Fitting an antibody Fv to a charged face of an HNH endonuclease

This site on an HNH endonuclease from Bacillota mixes lysines, arginine and histidines with glutamates and a few hydrophobic side chains. An antibody has to pay for stripping water from those polar groups while still finding surface to pack against. All structures and effects here come from computation, with nothing measured in the lab.

Target: MENPLHGETTEYNDNRVSLYVGQNGKCSITGEQLQISNMETHHKVSRKDGGKDEYKNLTLIILDIHKLIHAVTEEVVQKYMNKVRKFIDAKNLIKLNKLRNLVGNCELYID

Starting Fv: VH: EVQLVESGGGLVRPGRSLRLSCTVSGFTFSKYGMSWVRQAPGKGLEWISFIANKANGYTKEYAASVKGRFTISRDDSKNIAYLQMNSLKTEDTAVYYCTRAQYYEDGGRIHITFMVWGQGTTVTVSS VL: DIQMTQSPSSLSASVGDRVTITCRTSQDIRPELAWYQQKPGKAPKLLIFDTDLFNTGVPSRFSGSGSGTVFTLTISSLQPEDFAAYYCQQAFNVPATFGQGTRLEIK

Predicted structure:
Amino acid sequence: MENPLHGETTEYNDNRVSLYVGQNGKCSITGEQLQISNMETHHKVSRKDGGKDEYKNLTLIILDIHKLIHAVTEEVVQKYMNKVRKFIDAKNLIKLNKLRNLVGNCELYID
Amino acid sequence: EVQLVESGGGLVRPGRSLRLSCTVSGFTFSKYGMSWVRQAPGKGLEWISFIANKANGYTKEYAASVKGRFTISRDDSKNIAYLQMNSLKTEDTAVYYCTRAQYYEDGGRIHITFMVWGQGTTVTVSS
Amino acid sequence: DIQMTQSPSSLSASVGDRVTITCRTSQDIRPELAWYQQKPGKAPKLLIFDTDLFNTGVPSRFSGSGSGTVFTLTISSLQPEDFAAYYCQQAFNVPATFGQGTRLEIK
Repeated sequence: MENPLHGETTEYNDNRVSLYVGQNGKCSITGEQLQISNMETHHKVSRKDGGKDEYKNLTLIILDIHKLIHAVTEEVVQKYMNKVRKFIDAKNLIKLNKLRNLVGNCELYID
Repeated sequence: EVQLVESGGGLVRPGRSLRLSCTVSGFTFSKYGMSWVRQAPGKGLEWISFIANKANGYTKEYAASVKGRFTISRDDSKNIAYLQMNSLKTEDTAVYYCTRAQYYEDGGRIHITFMVWGQGTTVTVSS
Repeated sequence: DIQMTQSPSSLSASVGDRVTITCRTSQDIRPELAWYQQKPGKAPKLLIFDTDLFNTGVPSRFSGSGSGTVFTLTISSLQPEDFAAYYCQQAFNVPATFGQGTRLEIK
């Protein structure tokens, strides 16, 4: 079966632009500036679990945060946490863990 | 120690069936996705199938070259992954590797890396 | 499907040489490029995932880099045990696809 390579829905793309403006061009977790090279549009509830492309279900984040949301093994979690550690305070960790919980991953901790 | 041990390979005629097993140990099998990757003699690597863990609904994926003929499955209570290969063709001749996958689904895509590999089992399909 | 093109297909080098293997992809997959080493008669072994993250036990002379559609594996000082085939693999979507491989021979 050919894997679809088409673009995303019109709703998805429209909401991506709206999120960029609403987030002041910054990652919703770290506050870092989003650039085309590092921006990811993340479904809070995955499409597999019934998540849709509405504005409330999408957020813009940097790539390293996107990988950290999905990381399962301790080694991968540690590698990506090390990349973003300086941007993860207690408040941002709570936001990150909410996104992780929504995709079925365990919460992360730092001391 | 993490181990993946494939078995069930052999010589079969075209049109016949064969079932491969991958017995795993050294980790909690039910937490991981599994995949099969094959390598024809003197050729490169070809991914052929994937099965998610229970928490992700045992979702299955197949390469176009095997879809409809091969079925991936798993028995978490026995720590075994399976590949049922029906309607075998000579181009299915390869070493078959079982792999433990790191994967996730996002944006309609399944992202997959093959973190741990078994030693492989050889399937020869010859008339 | 995401197509992968590896270069060179084979190369021969001496112990201590710096070697570079290149993988090009038909679309942007950043950062989800993996490198595997396969020694003769053995299963592949993951060296690097997500462009530049090391698997456990991989010697520091290996490194990965790249972005977008062009990725490289570099061995900074080639050792006799590095004689092997090397494969890149895109991890961005199924069907997972591999480069055709690079055979590295030590003089």

Numbering runs sequentially along each chain. Antibody residues are marked heavy or light, and unmarked ones belong to the target.

The first variant swaps heavy Asp106 to Thr in CDR-H3 and light Asn93 to Glu in CDR-L3. The aspartate hydrogen-bonds to and packs against His66, while the asparagine has no steady partner. The result is a large predicted loss, with no reliable pose. Losing the histidine's partner is a plausible cause, though the swaps can't be separated.

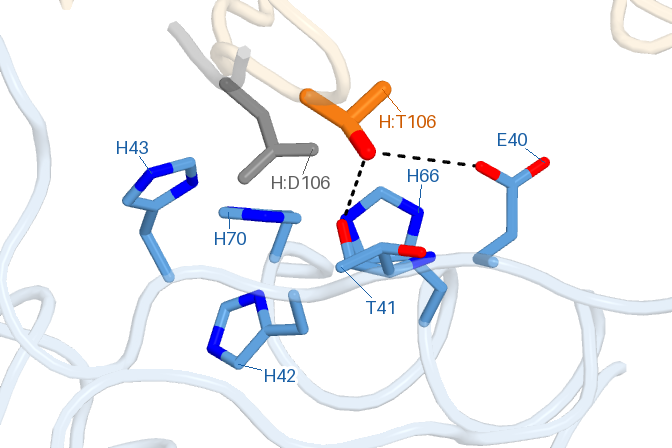
Heavy Asp106 to Thr near His66 and His70, with the old side chain gray, the new one orange and target residues blue. Here and below, any dashes link polar atoms that lie close in one sampled model; the text counts only contacts that most of the models share.

Next come heavy Gln102 to Ile, at a CDR-H3 position grazing Ala71 through Thr73 and Val76, and light Gln27 to Trp, which has no steady contact from CDR-L1. This scores below the starting design. The complex doesn't settle, and such faint original contacts hardly explain why.

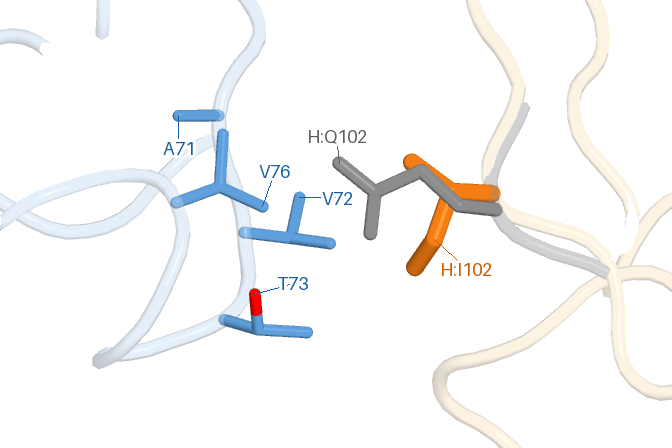
Heavy Gln102 to Ile beside Ala71, Val72, Thr73 and Val76.

In CDR-L1, light Pro31 to Phe and light Glu32 to Tyr replace a contact with Leu63 and a salt bridge to Lys67. The predicted loss is large, and no convincing pose emerges. Adjacent aromatic rings may crowd this helix, and tyrosine can't balance the lysine's charge.

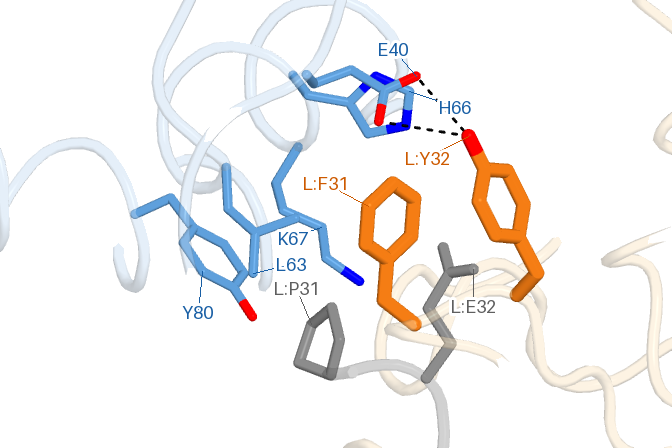
Light Pro31 to Phe and Glu32 to Tyr near Leu63 and Lys67.

Back in CDR-H3, heavy Gly107 to Glu goes with heavy Met115 to Phe. The glycine's backbone hydrogen-bonds to Arg47, and the methionine has no lasting contact. A large predicted gain makes this the current lead. Heavy Glu107 forms a salt bridge with Arg47 and a hydrogen bond with His43, heavy Phe115 packs against Val76, and heavy Glu105 picks up a salt bridge to Lys48. Either the charge pairing or the added hydrophobic cover could be responsible.

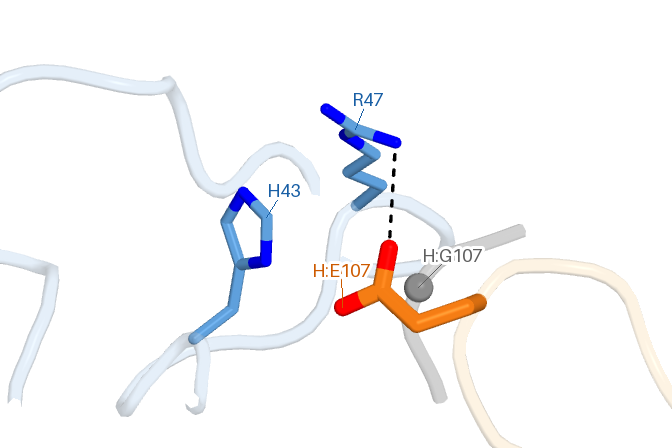
Heavy Gly107 to Glu with His43 and Arg47.

Heavy Glu107 to Gly then removes the side chain meeting His43 and Arg47, while light Glu32 to Tyr removes an acid from Lys67. This scores far below the current lead and yields no dependable pose. Glycine was compatible with a pose at the start, so suspicion falls on the tyrosine, without clearing the reversion.

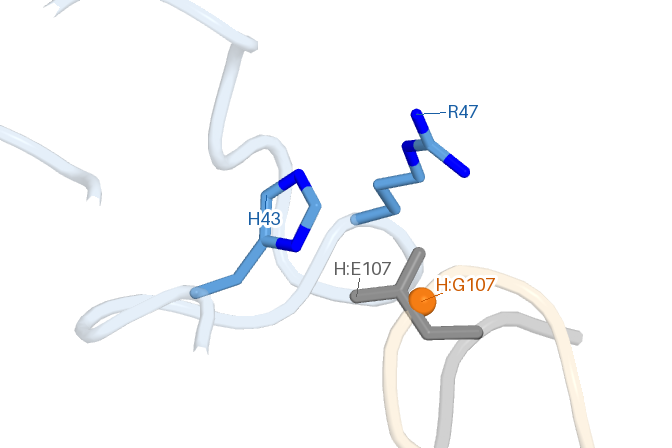
Heavy Glu107 to Gly with His43 and Arg47.

In CDR-L2, the swaps are light Phe54 to Leu, whose backbone bonds to Lys79, and light Asn55 to Arg, which only brushes Glu75. The pair gives a predicted gain and becomes the current lead. The backbone bond survives, and light Arg55 lies against Glu75 in a salt bridge. New hydrogen bonds also link light Thr56 to Glu75 and heavy Gln102 to the Thr73 backbone. Matching this exposed acid is the likeliest benefit.

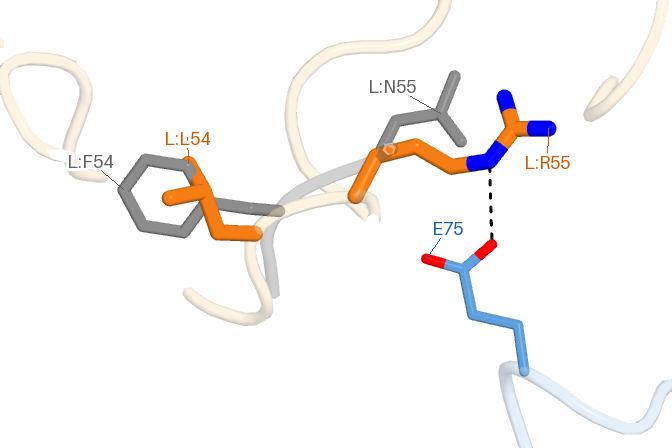
Light Phe54 to Leu and Asn55 to Arg near Glu75.

Light Leu54 to Phe is then combined with light Thr56 to Phe. The leucine meets Lys79 through its backbone, and the threonine bonds to Glu75 through backbone and side chain. It scores below the current lead. The backbone bonds persist, but the hydroxyl's bond goes, as does the heavy Gln102 bond to Thr73. A ring is probably a poor substitute for a hydroxyl beside a carboxylate.

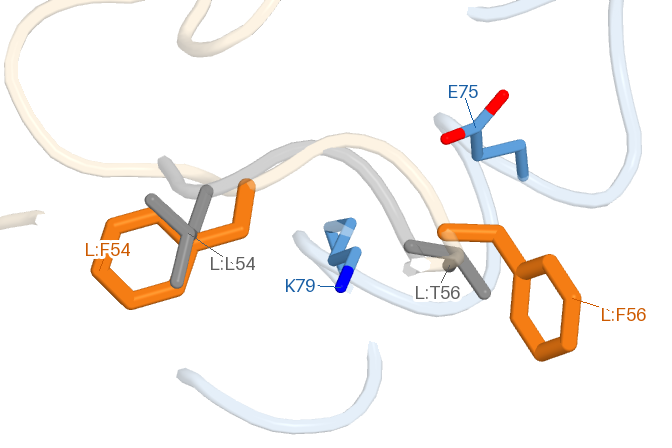
Light Thr56 to Phe and Leu54 to Phe near Glu75 and Lys79.

Another variant carries heavy Glu107 to Arg and heavy Phe115 to Val. The glutamate engages His43 and Arg47, though close to the like-charged Glu8, and the phenylalanine covers Val76. The predicted loss is large. The arginine finds Glu40 and Tyr12 instead, while the valine loses touch with the target. A new salt bridge apparently can't make up for everything surrendered.

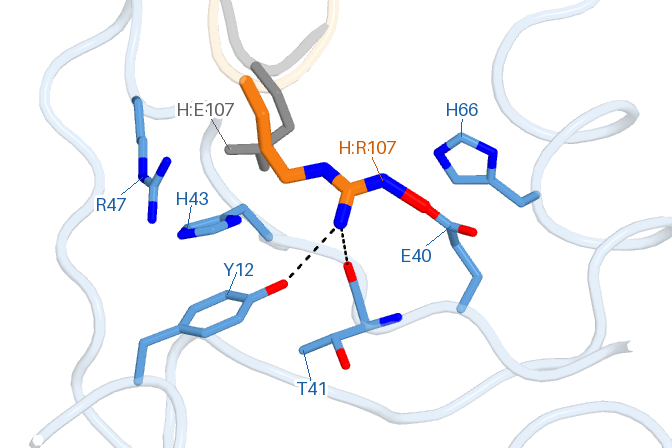
Heavy Glu107 to Arg among Tyr12, Glu40, His43 and Arg47.

Heavy Tyr103 to Asn and heavy Tyr104 to Glu change neighboring CDR-H3 rings, the first skimming His70 and the second packing against His66 and His70. This comes in below the current lead. The asparagine makes no steady contact, and the glutamate pairs with Lys67 and keeps His70 but leaves His66. Ring packing may matter more here than another charge pair.

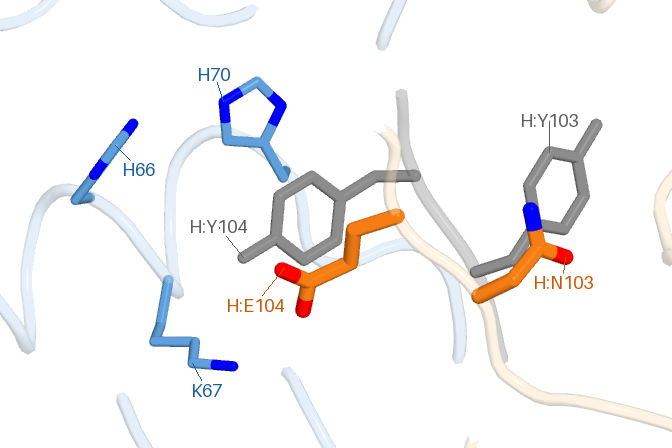
Heavy Tyr104 to Glu and Tyr103 to Asn near His66, Lys67 and His70.

A broader variant combines heavy Tyr104 to Pro with light Asp50 to Glu, Leu53 to Arg and Leu54 to Ile. The tyrosine covers His66 and His70. In CDR-L2, the aspartate holds Lys67 and Tyr80, and the leucines meet Tyr80 and Lys79 respectively. It scores far below the current lead, without a trustworthy pose. Proline could distort CDR-H3, and arginine brings positive charge toward lysines, but neither is isolated.

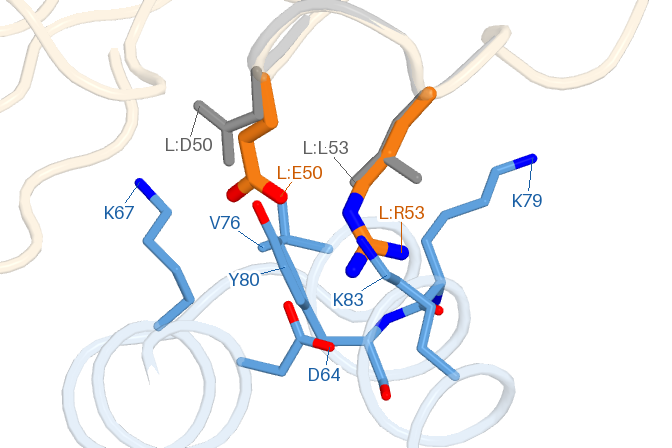
Light Leu53 to Arg and Asp50 to Glu near Lys67, Lys79 and Tyr80, laid onto the earlier design's pose.

Heavy Tyr104 to Leu with light Asp50 to Glu revisits the ring on His66 and His70 and the acid on Lys67 and Tyr80. A large predicted loss follows. The glutamate keeps the aspartate's contacts, but the leucine misses His66, and heavy Glu107 loses its bridge to Arg47. The smaller side chain or the longer acid may shift the whole fit.

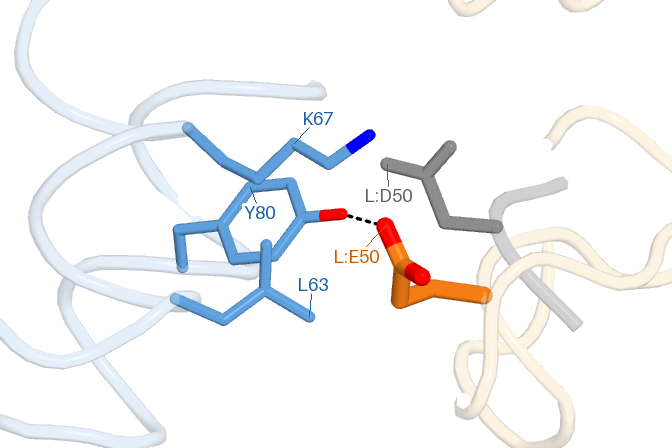
Light Asp50 to Glu with Leu63, Lys67 and Tyr80.

Heavy Glu105 to Arg and Phe115 to Ile come next, with light Phe49 to His and Asp50 to Thr. The acids pair with Lys48 and Lys67 respectively, and the aspartate also holds Tyr80. Both rings pack against Val76, with the light-chain one, a framework residue, also touching Lys79. The variant scores far below the current lead and has no credible pose. Charge matching and hydrophobic cover are disturbed together, so either could explain it.

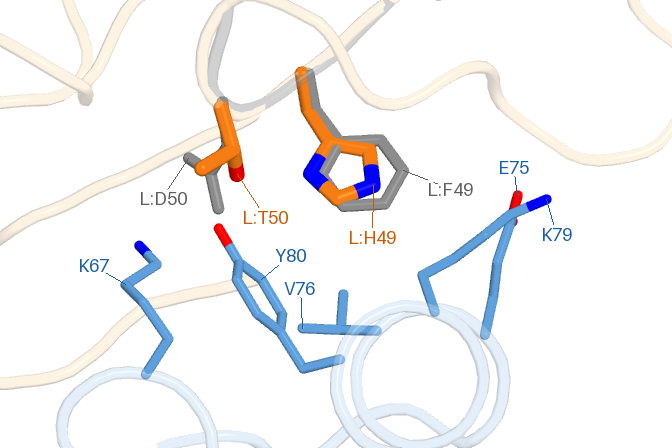
Light Phe49 to His and Asp50 to Thr near Lys67, Val76, Lys79 and Tyr80, laid onto the earlier design's pose.

Within CDR-H3, heavy Tyr103 to Leu, Tyr104 to Phe, Asp106 to Gln and Glu107 to Thr alter the residues facing His66, His70, His43 and Arg47. This is a large predicted loss. The leucine makes no steady contact, the phenylalanine preserves the histidine packing, and the glutamine still bonds to His66 while adding the Thr41 backbone. The threonine only grazes Arg47, however, and heavy Glu105 loses its bridge to Lys48. Weaker pairing with this basic loop is the likely cost.

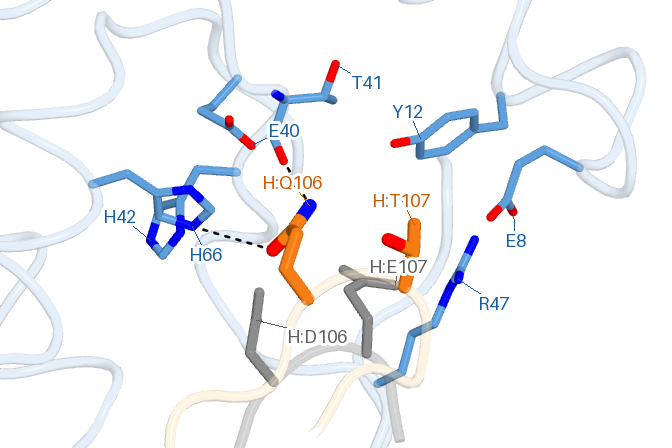
Heavy Asp106 to Gln and Glu107 to Thr near Thr41, Arg47 and His66.

Heavy Gly57 to Asn in CDR-H2, heavy Gln102 to Asp and heavy Arg109 to Tyr are combined with light Pro31 to Ile. The glycine and arginine have no steady contacts in the current lead, the glutamine meets Thr73 and Val76, and the proline touches Leu63. The variant scores above the current lead and replaces it. The aspartate hydrogen-bonds to Thr73, the tyrosine packs against His6, the isoleucine keeps Leu63, and the asparagine stays uninvolved. Heavy Tyr104 also bonds to Lys67, and heavy Glu107 reaches His6, no longer crowding Glu8. Extending the interface to His6 may help, though the credit is shared.

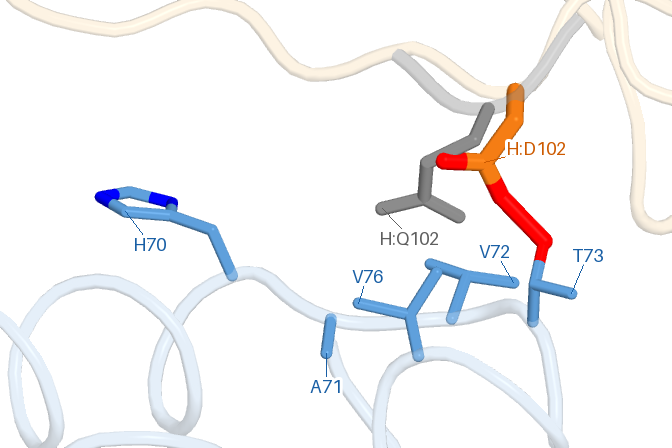
Heavy Gln102 to Asp beside His70, Val72, Thr73 and Val76.

That design is the best overall, scoring far above the start with a confidently modelled interface. It carries heavy Asn57, Asp102, Glu107, Tyr109 and Phe115, plus light Ile31, Leu54 and Arg55.

Final Fv: VH: EVQLVESGGGLVRPGRSLRLSCTVSGFTFSKYGMSWVRQAPGKGLEWISFIANKANNYTKEYAASVKGRFTISRDDSKNIAYLQMNSLKTEDTAVYYCTRADYYEDEGYIHITFFVWGQGTTVTVSS VL: DIQMTQSPSSLSASVGDRVTITCRTSQDIRIELAWYQQKPGKAPKLLIFDTDLLRTGVPSRFSGSGSGTVFTLTISSLQPEDFAAYYCQQAFNVPATFGQGTRLEIK

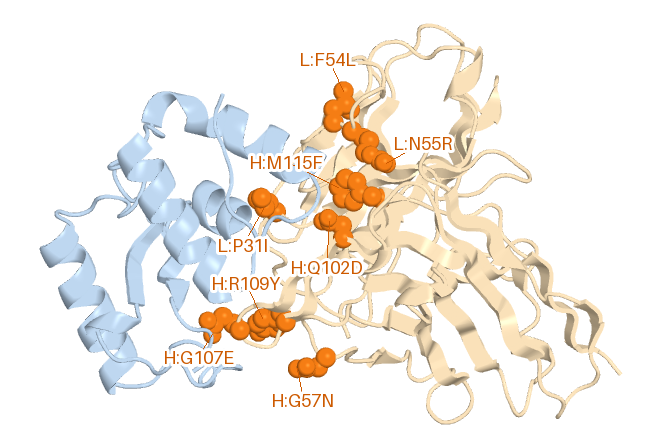
The final complex, with the target pale blue, the Fv pale orange and side chains that differ from the start as orange spheres.

The predictions favor charges matched to each patch of this target. That means acids at light 32 and 50 for Lys67, at heavy 105 and 107 for Lys48 and Arg47, and at heavy 106 beside His66. Glu75 suits arginine at light 55 and a hydroxyl at light 56, while Thr73 suits a polar residue at heavy 102. The favored packing uses aromatics at heavy 104 against His70, heavy 109 against His6, and heavy 115 and light 49 over Val76, with aliphatic side chains at light 31 and 53 on Leu63 and Tyr80.

Since every swap came with others, these preferences are inferences. The changes to avoid, as modelled, are neutralizing or reversing those acids, lengthening light Asp50, replacing the packing rings with smaller side chains, and putting aromatics at light 31, 32 or 56.